Student: The starting design is a 92-residue minibinder against a nucleotidyltransferase domain-containing protein from Streptomyces.

The target sequence is: MSADVAAAIDLLLTERSCEAVAAFVYGSVAAGRAGPTSDVDTFVLLARPLSDGAARELRTSFVDLQRRLGYVPDTDYPVELFTVEQVHTALTGAEVERAVKQSRSAEELGTELAESDEVEILRALLGVRLTVRHSPRLDELTALAGQVLTRHLGTASPQLHERARRVLGVRQPHSTPAGGTHNGHG

The binder starts as: QEFDEDSEAFKQFFEFLEYLFEKFFKLEDKSDDDDEEEFFEELEELLIIFILFYSHFKEKFEENGVDEEEIEEPEEEFEYFLELFLEFYPDN

Here is the predicted structure of the unmutated complex.
Amino acid sequence: MSADVAAAIDLLLTERSCEAVAAFVYGSVAAGRAGPTSDVDTFVLLARPLSDGAARELRTSFVDLQRRLGYVPDTDYPVELFTVEQVHTALTGAEVERAVKQSRSAEELGTELAESDEVEILRALLGVRLTVRHSPRLDELTALAGQVLTRHLGTASPQLHERARRVLGVRQPHSTPAGGTHNGHG
Amino acid sequence: QEFDEDSEAFKQFFEFLEYLFEKFFKLEDKSDDDDEEEFFEELEELLIIFILFYSHFKEKFEENGVDEEEIEEPEEEFEYFLELFLEFYPDN
């Protein structure tokens, strides 16, 4: 079922001559929780920005594809398009830091954070995903996102670190962030 | 007038924490009535927002020289909310 979605997206990217570095599905479809009103959350990693025209055509194609597959697309944001450089910039945290310093109300801050590139990129990279096009660059960015999350969790107990990482799907390629401490809480 | 930037930072922290609790409880009320897939997507987003928010406010407290004891209540609220949030996810 989900494999049909990934293959369709790969074909769409090929037909539109989109030179994506990587691409994947995330959200409810990737997690196997899709329902009758779901959209297909797709992340496309680019080496360089698309022209406004090319981006518009690609977004229109993604809307059409989702409808053909029986999904209900978000017509404003049918696909996330980020360059490698934009991902790196978002993961510095500068946008969120600015929002925390400058927002005047809880509602304004909440809106700013929900719309921030860092939140969107962390959701996409850390969650369960269905690969459309793989690249070692995607692995590198996923590891960076995991490091960023670990830094943000900071002083939370090791048990909460582990649970949060499982919930968000974060995988450690080949190192353990905890020092091997066994929880003797009590 | 006595309180400085540290006092304003604590006010901002607790105001936003209250905002996040309100959003979380509204989401919890929808868990049985709404589309399950939208619930988990919103829950994941809110979890990330909460973690980012706490991290940046903790950094702000540390830059202002706030004692570890003075941040005990914000840290306790962070861990409590994080634990409540994670209880909605099934174990892997």

How does it sit?

Tutor: All structures and binding outcomes here are computed predictions, not measurements. The binder's second helix supplies the core, laying I48, I49, I51 and L52 across a largely nonpolar patch that includes target V119, L122 and H152. Its acidic beginning lies near target R33 and R123. On the first helix, F16 and Y19 cover target A106 and G110, while the third helix rests against target L160 and V167.

Student: Would a candidate with Y19W and L82D be preferred over the starting design?

Tutor: No, the start is predicted to bind far better and remains the running best. Tryptophan keeps the tyrosine's contacts with target A106, E107 and G110. On the third helix, aspartate gives up the leucine's contact with target L160, the pose shifts, and binder L86 leaves target A164 and V167. A charge on this greasy face is the likelier problem, though neither swap is tested alone.

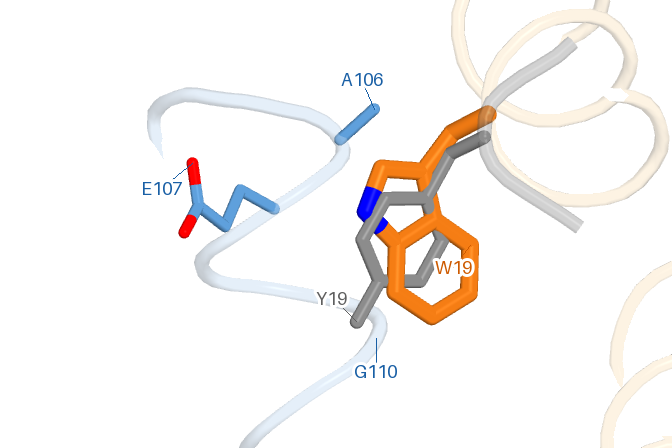
Y19W beside target A106, E107 and G110, with the old binder overlaid on the new pose, the old side chain gray, the new orange and target residues blue. These views use one predicted model apiece and draw its polar contacts as dashes; some don't hold up in repeat predictions, and the text doesn't count them.

Student: Does Y19F with E79L give the target a stronger partner than the running best?

Tutor: No, a weaker one is predicted. Phenylalanine lacks the hydroxyl but touches the same target residues, while position 79 on the third helix trades target L160 for A156. These small contact changes don't clearly explain the loss.

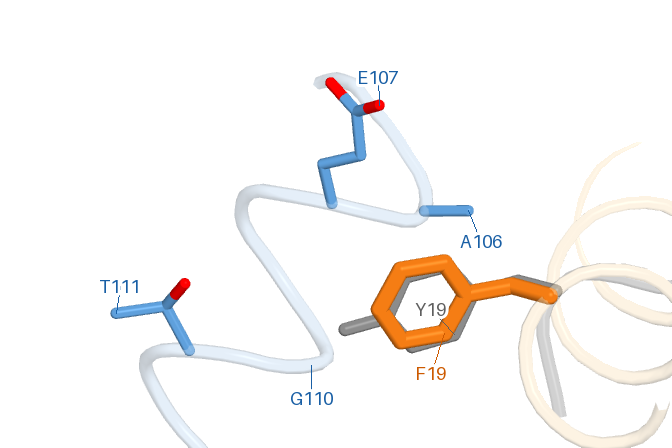
Y19F beside target A106, E107, G110 and T111.

Student: Do I51A and L52M weaken the interaction?

Tutor: Yes, they weaken the modelled interaction. Binder I51 reaches target L149, H152 and L153, whereas alanine only grazes L149. Methionine at 52 picks up target V119 but loses V96 and H152. Together they probably leave the core less well filled.

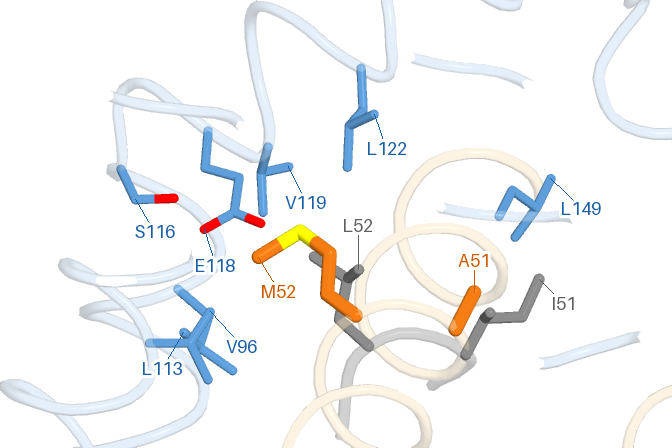
I51A and L52M among target V96, E118, V119, L122 and L149.

Student: How do F40L and L47M affect the binder compared with the running best?

Tutor: This candidate is predicted to outperform it, so both swaps carry forward. On the second helix, position 40 lets go of target R33, and methionine at 47 keeps target L168 but not V167. Elsewhere, binder E37 trades contacts with target S28 and S38 for a salt bridge to R33, binder K58 meets target T155, and binder E79 hydrogen-bonds to the target's S157 backbone. The benefit may therefore be indirect.

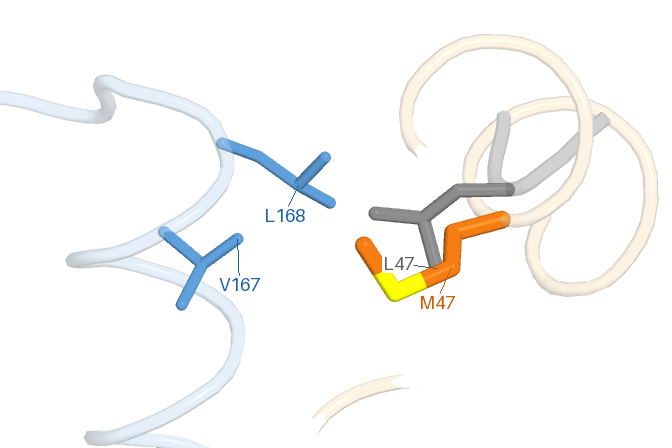
L47M beside target V167 and L168.

Student: Should I prioritize E44Q with E45K when choosing which binders to make?

Tutor: No, predicted binding falls. Glutamine at 44 keeps touching target L168, adds a hydrogen bond to its backbone and reaches target R123. Position 45 still lies against that arginine, but now carries a positive charge. Repulsion could outweigh the added contacts, and binder E63 also loses its salt bridge to target K101.

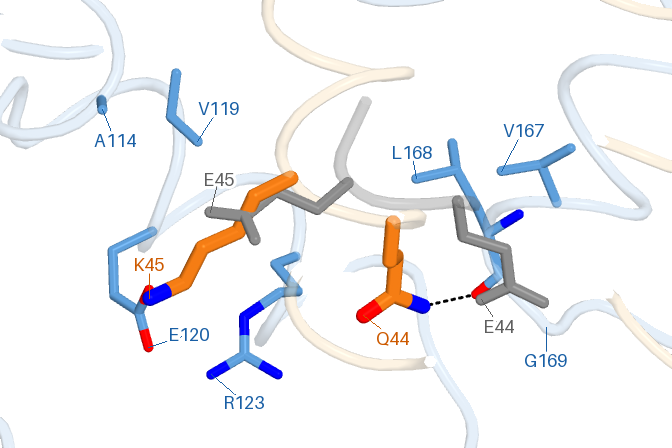
E44Q and E45K near target E120, R123 and L168.

Student: Would E41K with E75D be preferred for engaging the target?

Tutor: No, the running best is expected to bind better. Binder E41 forms a salt bridge with target R33. Lysine pairs with target D41 instead, but sits near the positive R123, which may cancel the benefit. On the third helix, either acid at 75 only brushes target T155.

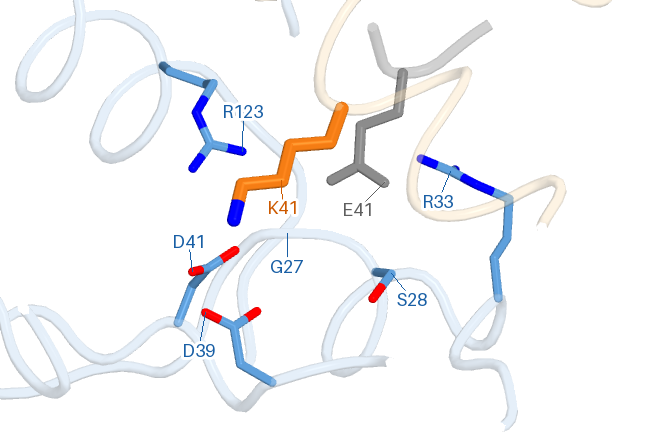
E41K near target R33, D41 and R123.

Student: Could you check whether S55N with F78P makes a stronger partner?

Tutor: It makes a far weaker one in the prediction. Binder S55 hydrogen-bonds to target H152, while asparagine touches it without that bond. Binder F78 only skims target T155 and A156, but proline lacks a backbone NH and may disrupt the third helix. The pose shifts, and binder E37 loses its bridge to target R33. Either swap could be responsible.

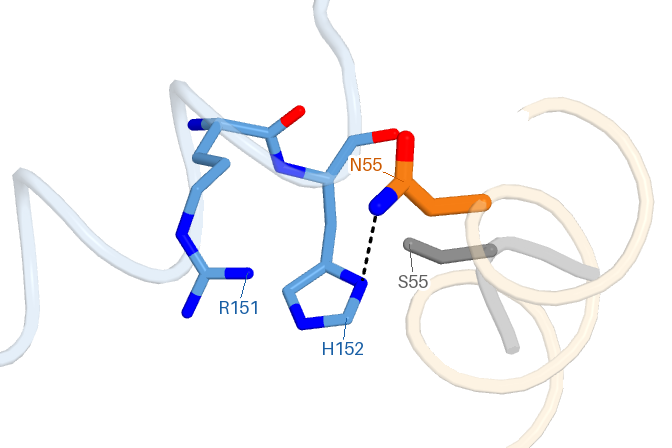
S55N beside target R151 and H152.

Student: Do L52W and H56S weaken the interaction?

Tutor: Yes, predicted binding drops sharply. Tryptophan retains the leucine's partners, adding target G93 and a hydrogen bond to H152. Serine at 56, however, keeps only target V100, losing V96, E97 and H152. Removing that ring may be costly, or tryptophan may crowd the core despite its extra contacts.

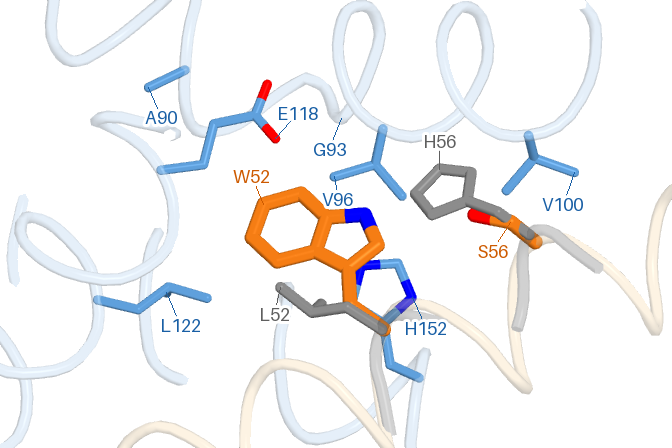
L52W and H56S among target G93, V96, V100, L122 and H152.

Student: Evaluate E75Y with Y89W against the running best.

Tutor: It is expected to underperform. Both swaps lie on the third helix. Tyrosine at 75 gains hydrogen bonds to target S157, but tryptophan at 89 loses the old ring's contact with target V167. Binder E63 also parts from target K101. The new bonds apparently don't repay these losses.

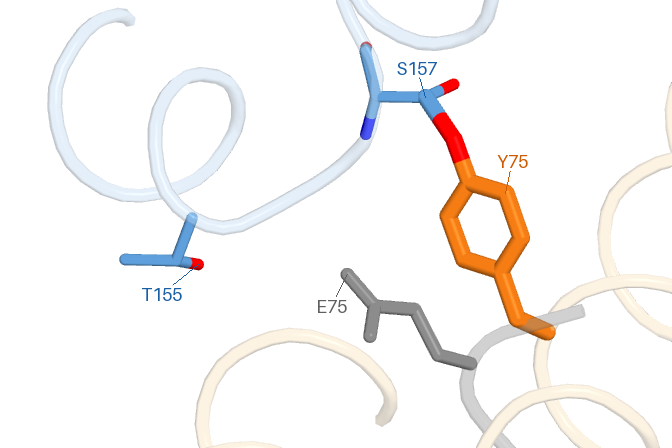
E75Y beside target T155 and S157.

Student: Should I prioritize E63Q with E79V?

Tutor: No, computed binding falls. Neutral glutamine at 63, late in the second helix, loses the salt bridge to target K101. Valine at 79 still touches target L160, but leaves A156, and its side chain cannot hydrogen-bond to the S157 backbone. Both candidates that make 79 nonpolar fare worse, which hints that glutamate suits this edge, although each includes another swap.

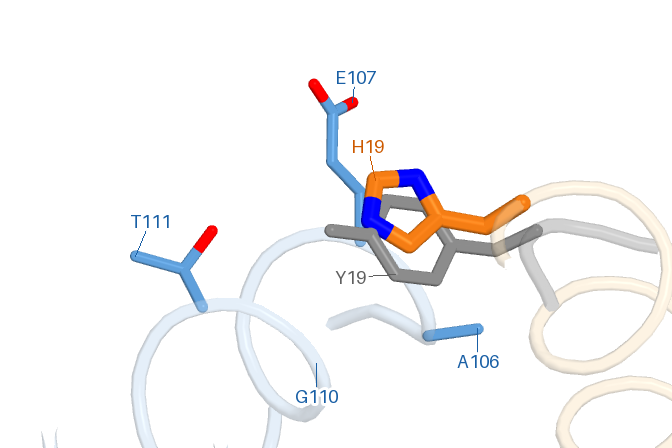
Y19H, the swap discussed next, beside target A106, E107, G110 and T111.

Student: And would Y19H with F57Y be preferred over the running best?

Tutor: No, the running best is predicted to bind far better. Binder Y19 covers target A106, E107 and G110, whereas the smaller, more polar histidine scarcely reaches E107. Tyrosine at 57 loses the phenylalanine's contact with target V100, perhaps because its hydroxyl fits poorly there. Either loss of aromatic packing could matter.

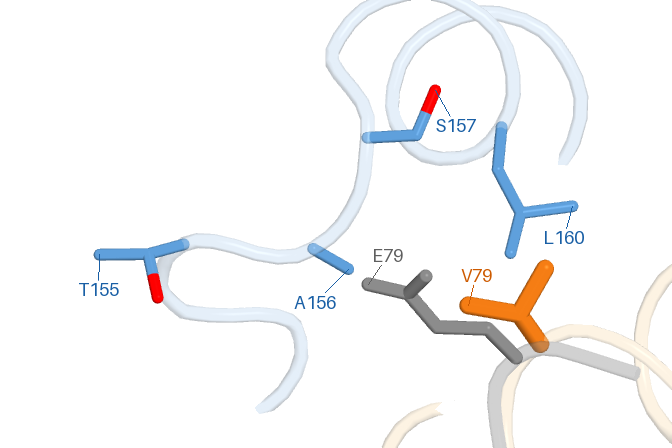
E79V, from the preceding candidate, near target A156, S157 and L160.

Student: Does F16Y with E37R give the target a stronger partner?

Tutor: No, a far weaker one is predicted, and the binder cannot be placed reliably, so only the old contacts offer clues. Binder F16 nestles among target A106, L109, G110 and L113, where a hydroxyl could be hard to bury. Binder E37 pairs with target R33, which would probably repel an arginine.

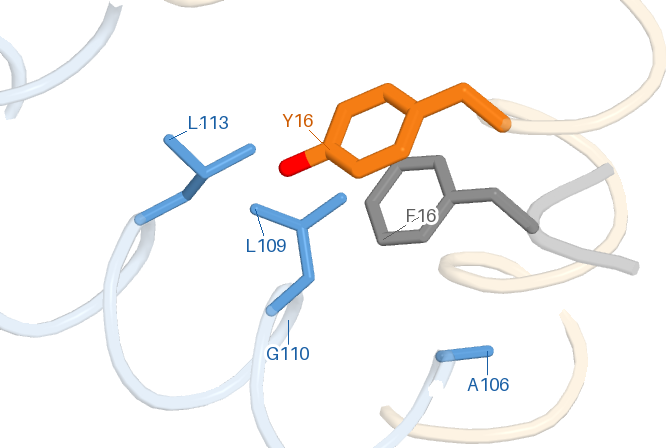
F16Y, overlaid on the earlier design's pose, among target A106, L109, G110 and L113.

Student: Do E45K and L52M weaken the interaction?

Tutor: Yes, the modelled interaction weakens greatly. Lysine again lies against target R123, and methionine again gains target V119 while losing H152. The binder shifts, and its E37 moves from target R33 to S28 and S38. Charge repulsion and a poorer core fit are both plausible causes.

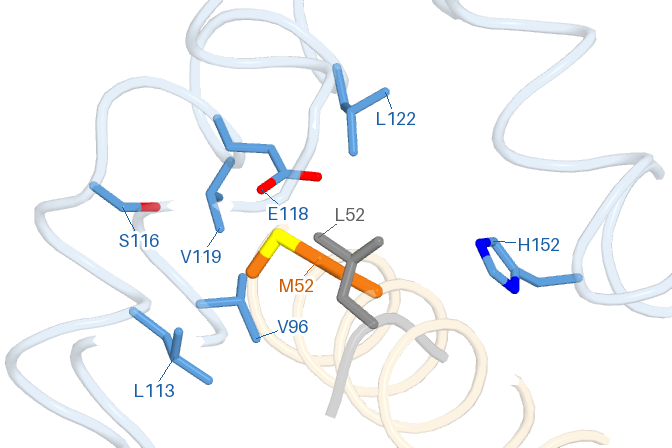
L52M among target V96, E118, V119, L122 and H152.

Student: Evaluate how H56Y with P90E affects the binder.

Tutor: It is predicted to outperform the running best and takes its place. Tyrosine keeps the histidine's contacts with target V96, E97, V100 and H152, and extends to G93. At the end of the third helix, glutamate replaces a proline that had no stable contact and forms a salt bridge with target R163. Binder E59 also pairs with target K101, though binder E37 loses its bridge to target R33. Broader packing and matched charges may both help.

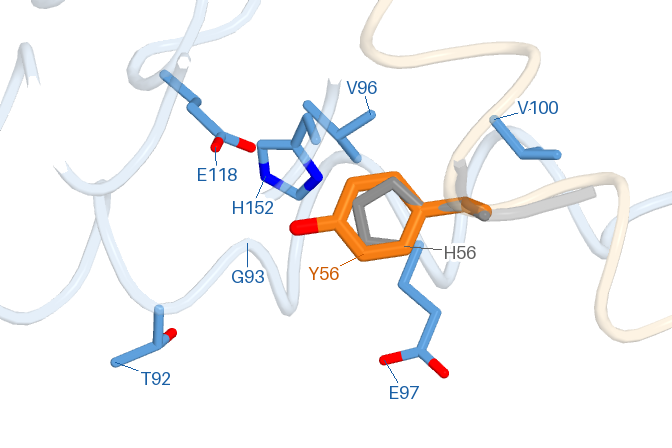
H56Y among target G93, V96, E97, V100 and H152.

Student: Should I prioritize L40E with F85M?

Tutor: There is no particular reason to, as predicted binding is about the same and the running best stays. Binder L40 now rests against target R33, and glutamate turns that contact into a salt bridge, perhaps worth little in competition with water. Neither side chain at 85, on the third helix, holds a lasting target contact.

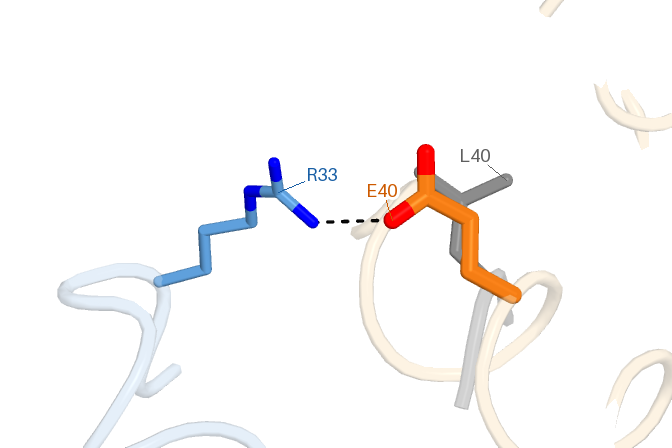
L40E beside target R33.

Student: Would E45K with L86A be preferred over the running best?

Tutor: No, the running best is computed to bind far better. Binder E45 bridges to target R123 while sitting near the negative E120, and lysine reverses that attraction and repulsion. Binder L86 spans target L160, R163, A164 and V167, whereas alanine just grazes V167. The third helix probably loses an anchor, though the charge reversal may contribute.

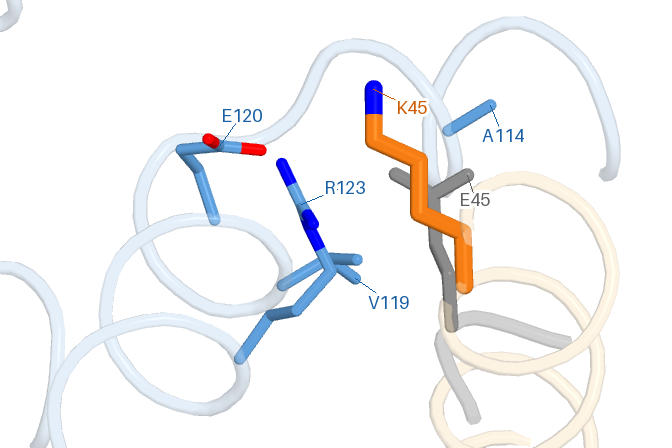
E45K near target A114, V119, E120 and R123.

Student: Which design is best overall?

Tutor: The one carrying F40L, L47M, H56Y and P90E. It is predicted to bind far better than the start, with a confidently modelled interface.

Its sequence is: QEFDEDSEAFKQFFEFLEYLFEKFFKLEDKSDDDDEEEFLEELEELMIIFILFYSYFKEKFEENGVDEEEIEEPEEEFEYFLELFLEFYEDN

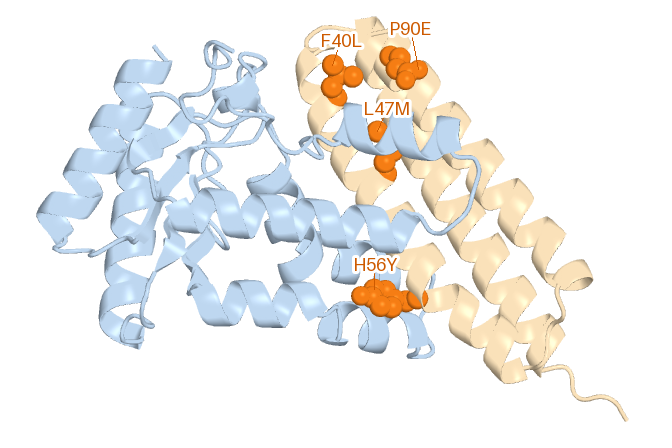
The whole final complex, with the target pale blue, the binder pale orange and side chains that differ from the start as orange spheres.

Student: What does this target want from a binder?

Tutor: The swaps come in pairs, so lessons about single positions are inferences. The predictions favor a well-filled nonpolar core on the second helix: I48, I49, I51 and L52 against the target patch around V119, L122 and H152, with binder S55 hydrogen-bonding to that histidine. They favor rings alongside it, with binder F16 and Y19 over target A106 and G110, and binder Y56 and F57 by target V100. On the third helix, L82, L86 and Y89 cover the target surface from L160 to V167.

Around the rim, they favor acids facing the target's basic residues: binder E37 and E41 by target R33, and likewise E45 by R123, E63 by K101 and E90 by R163. They disfavor candidates that put positive charge at binder 37, 41 or 45, shrink 51, 56 or 86, replace Y19 or L52, or introduce aspartate at 82 or proline at 78. An added hydrogen bond or salt bridge is no guarantee of better predicted binding, especially when packing is lost elsewhere.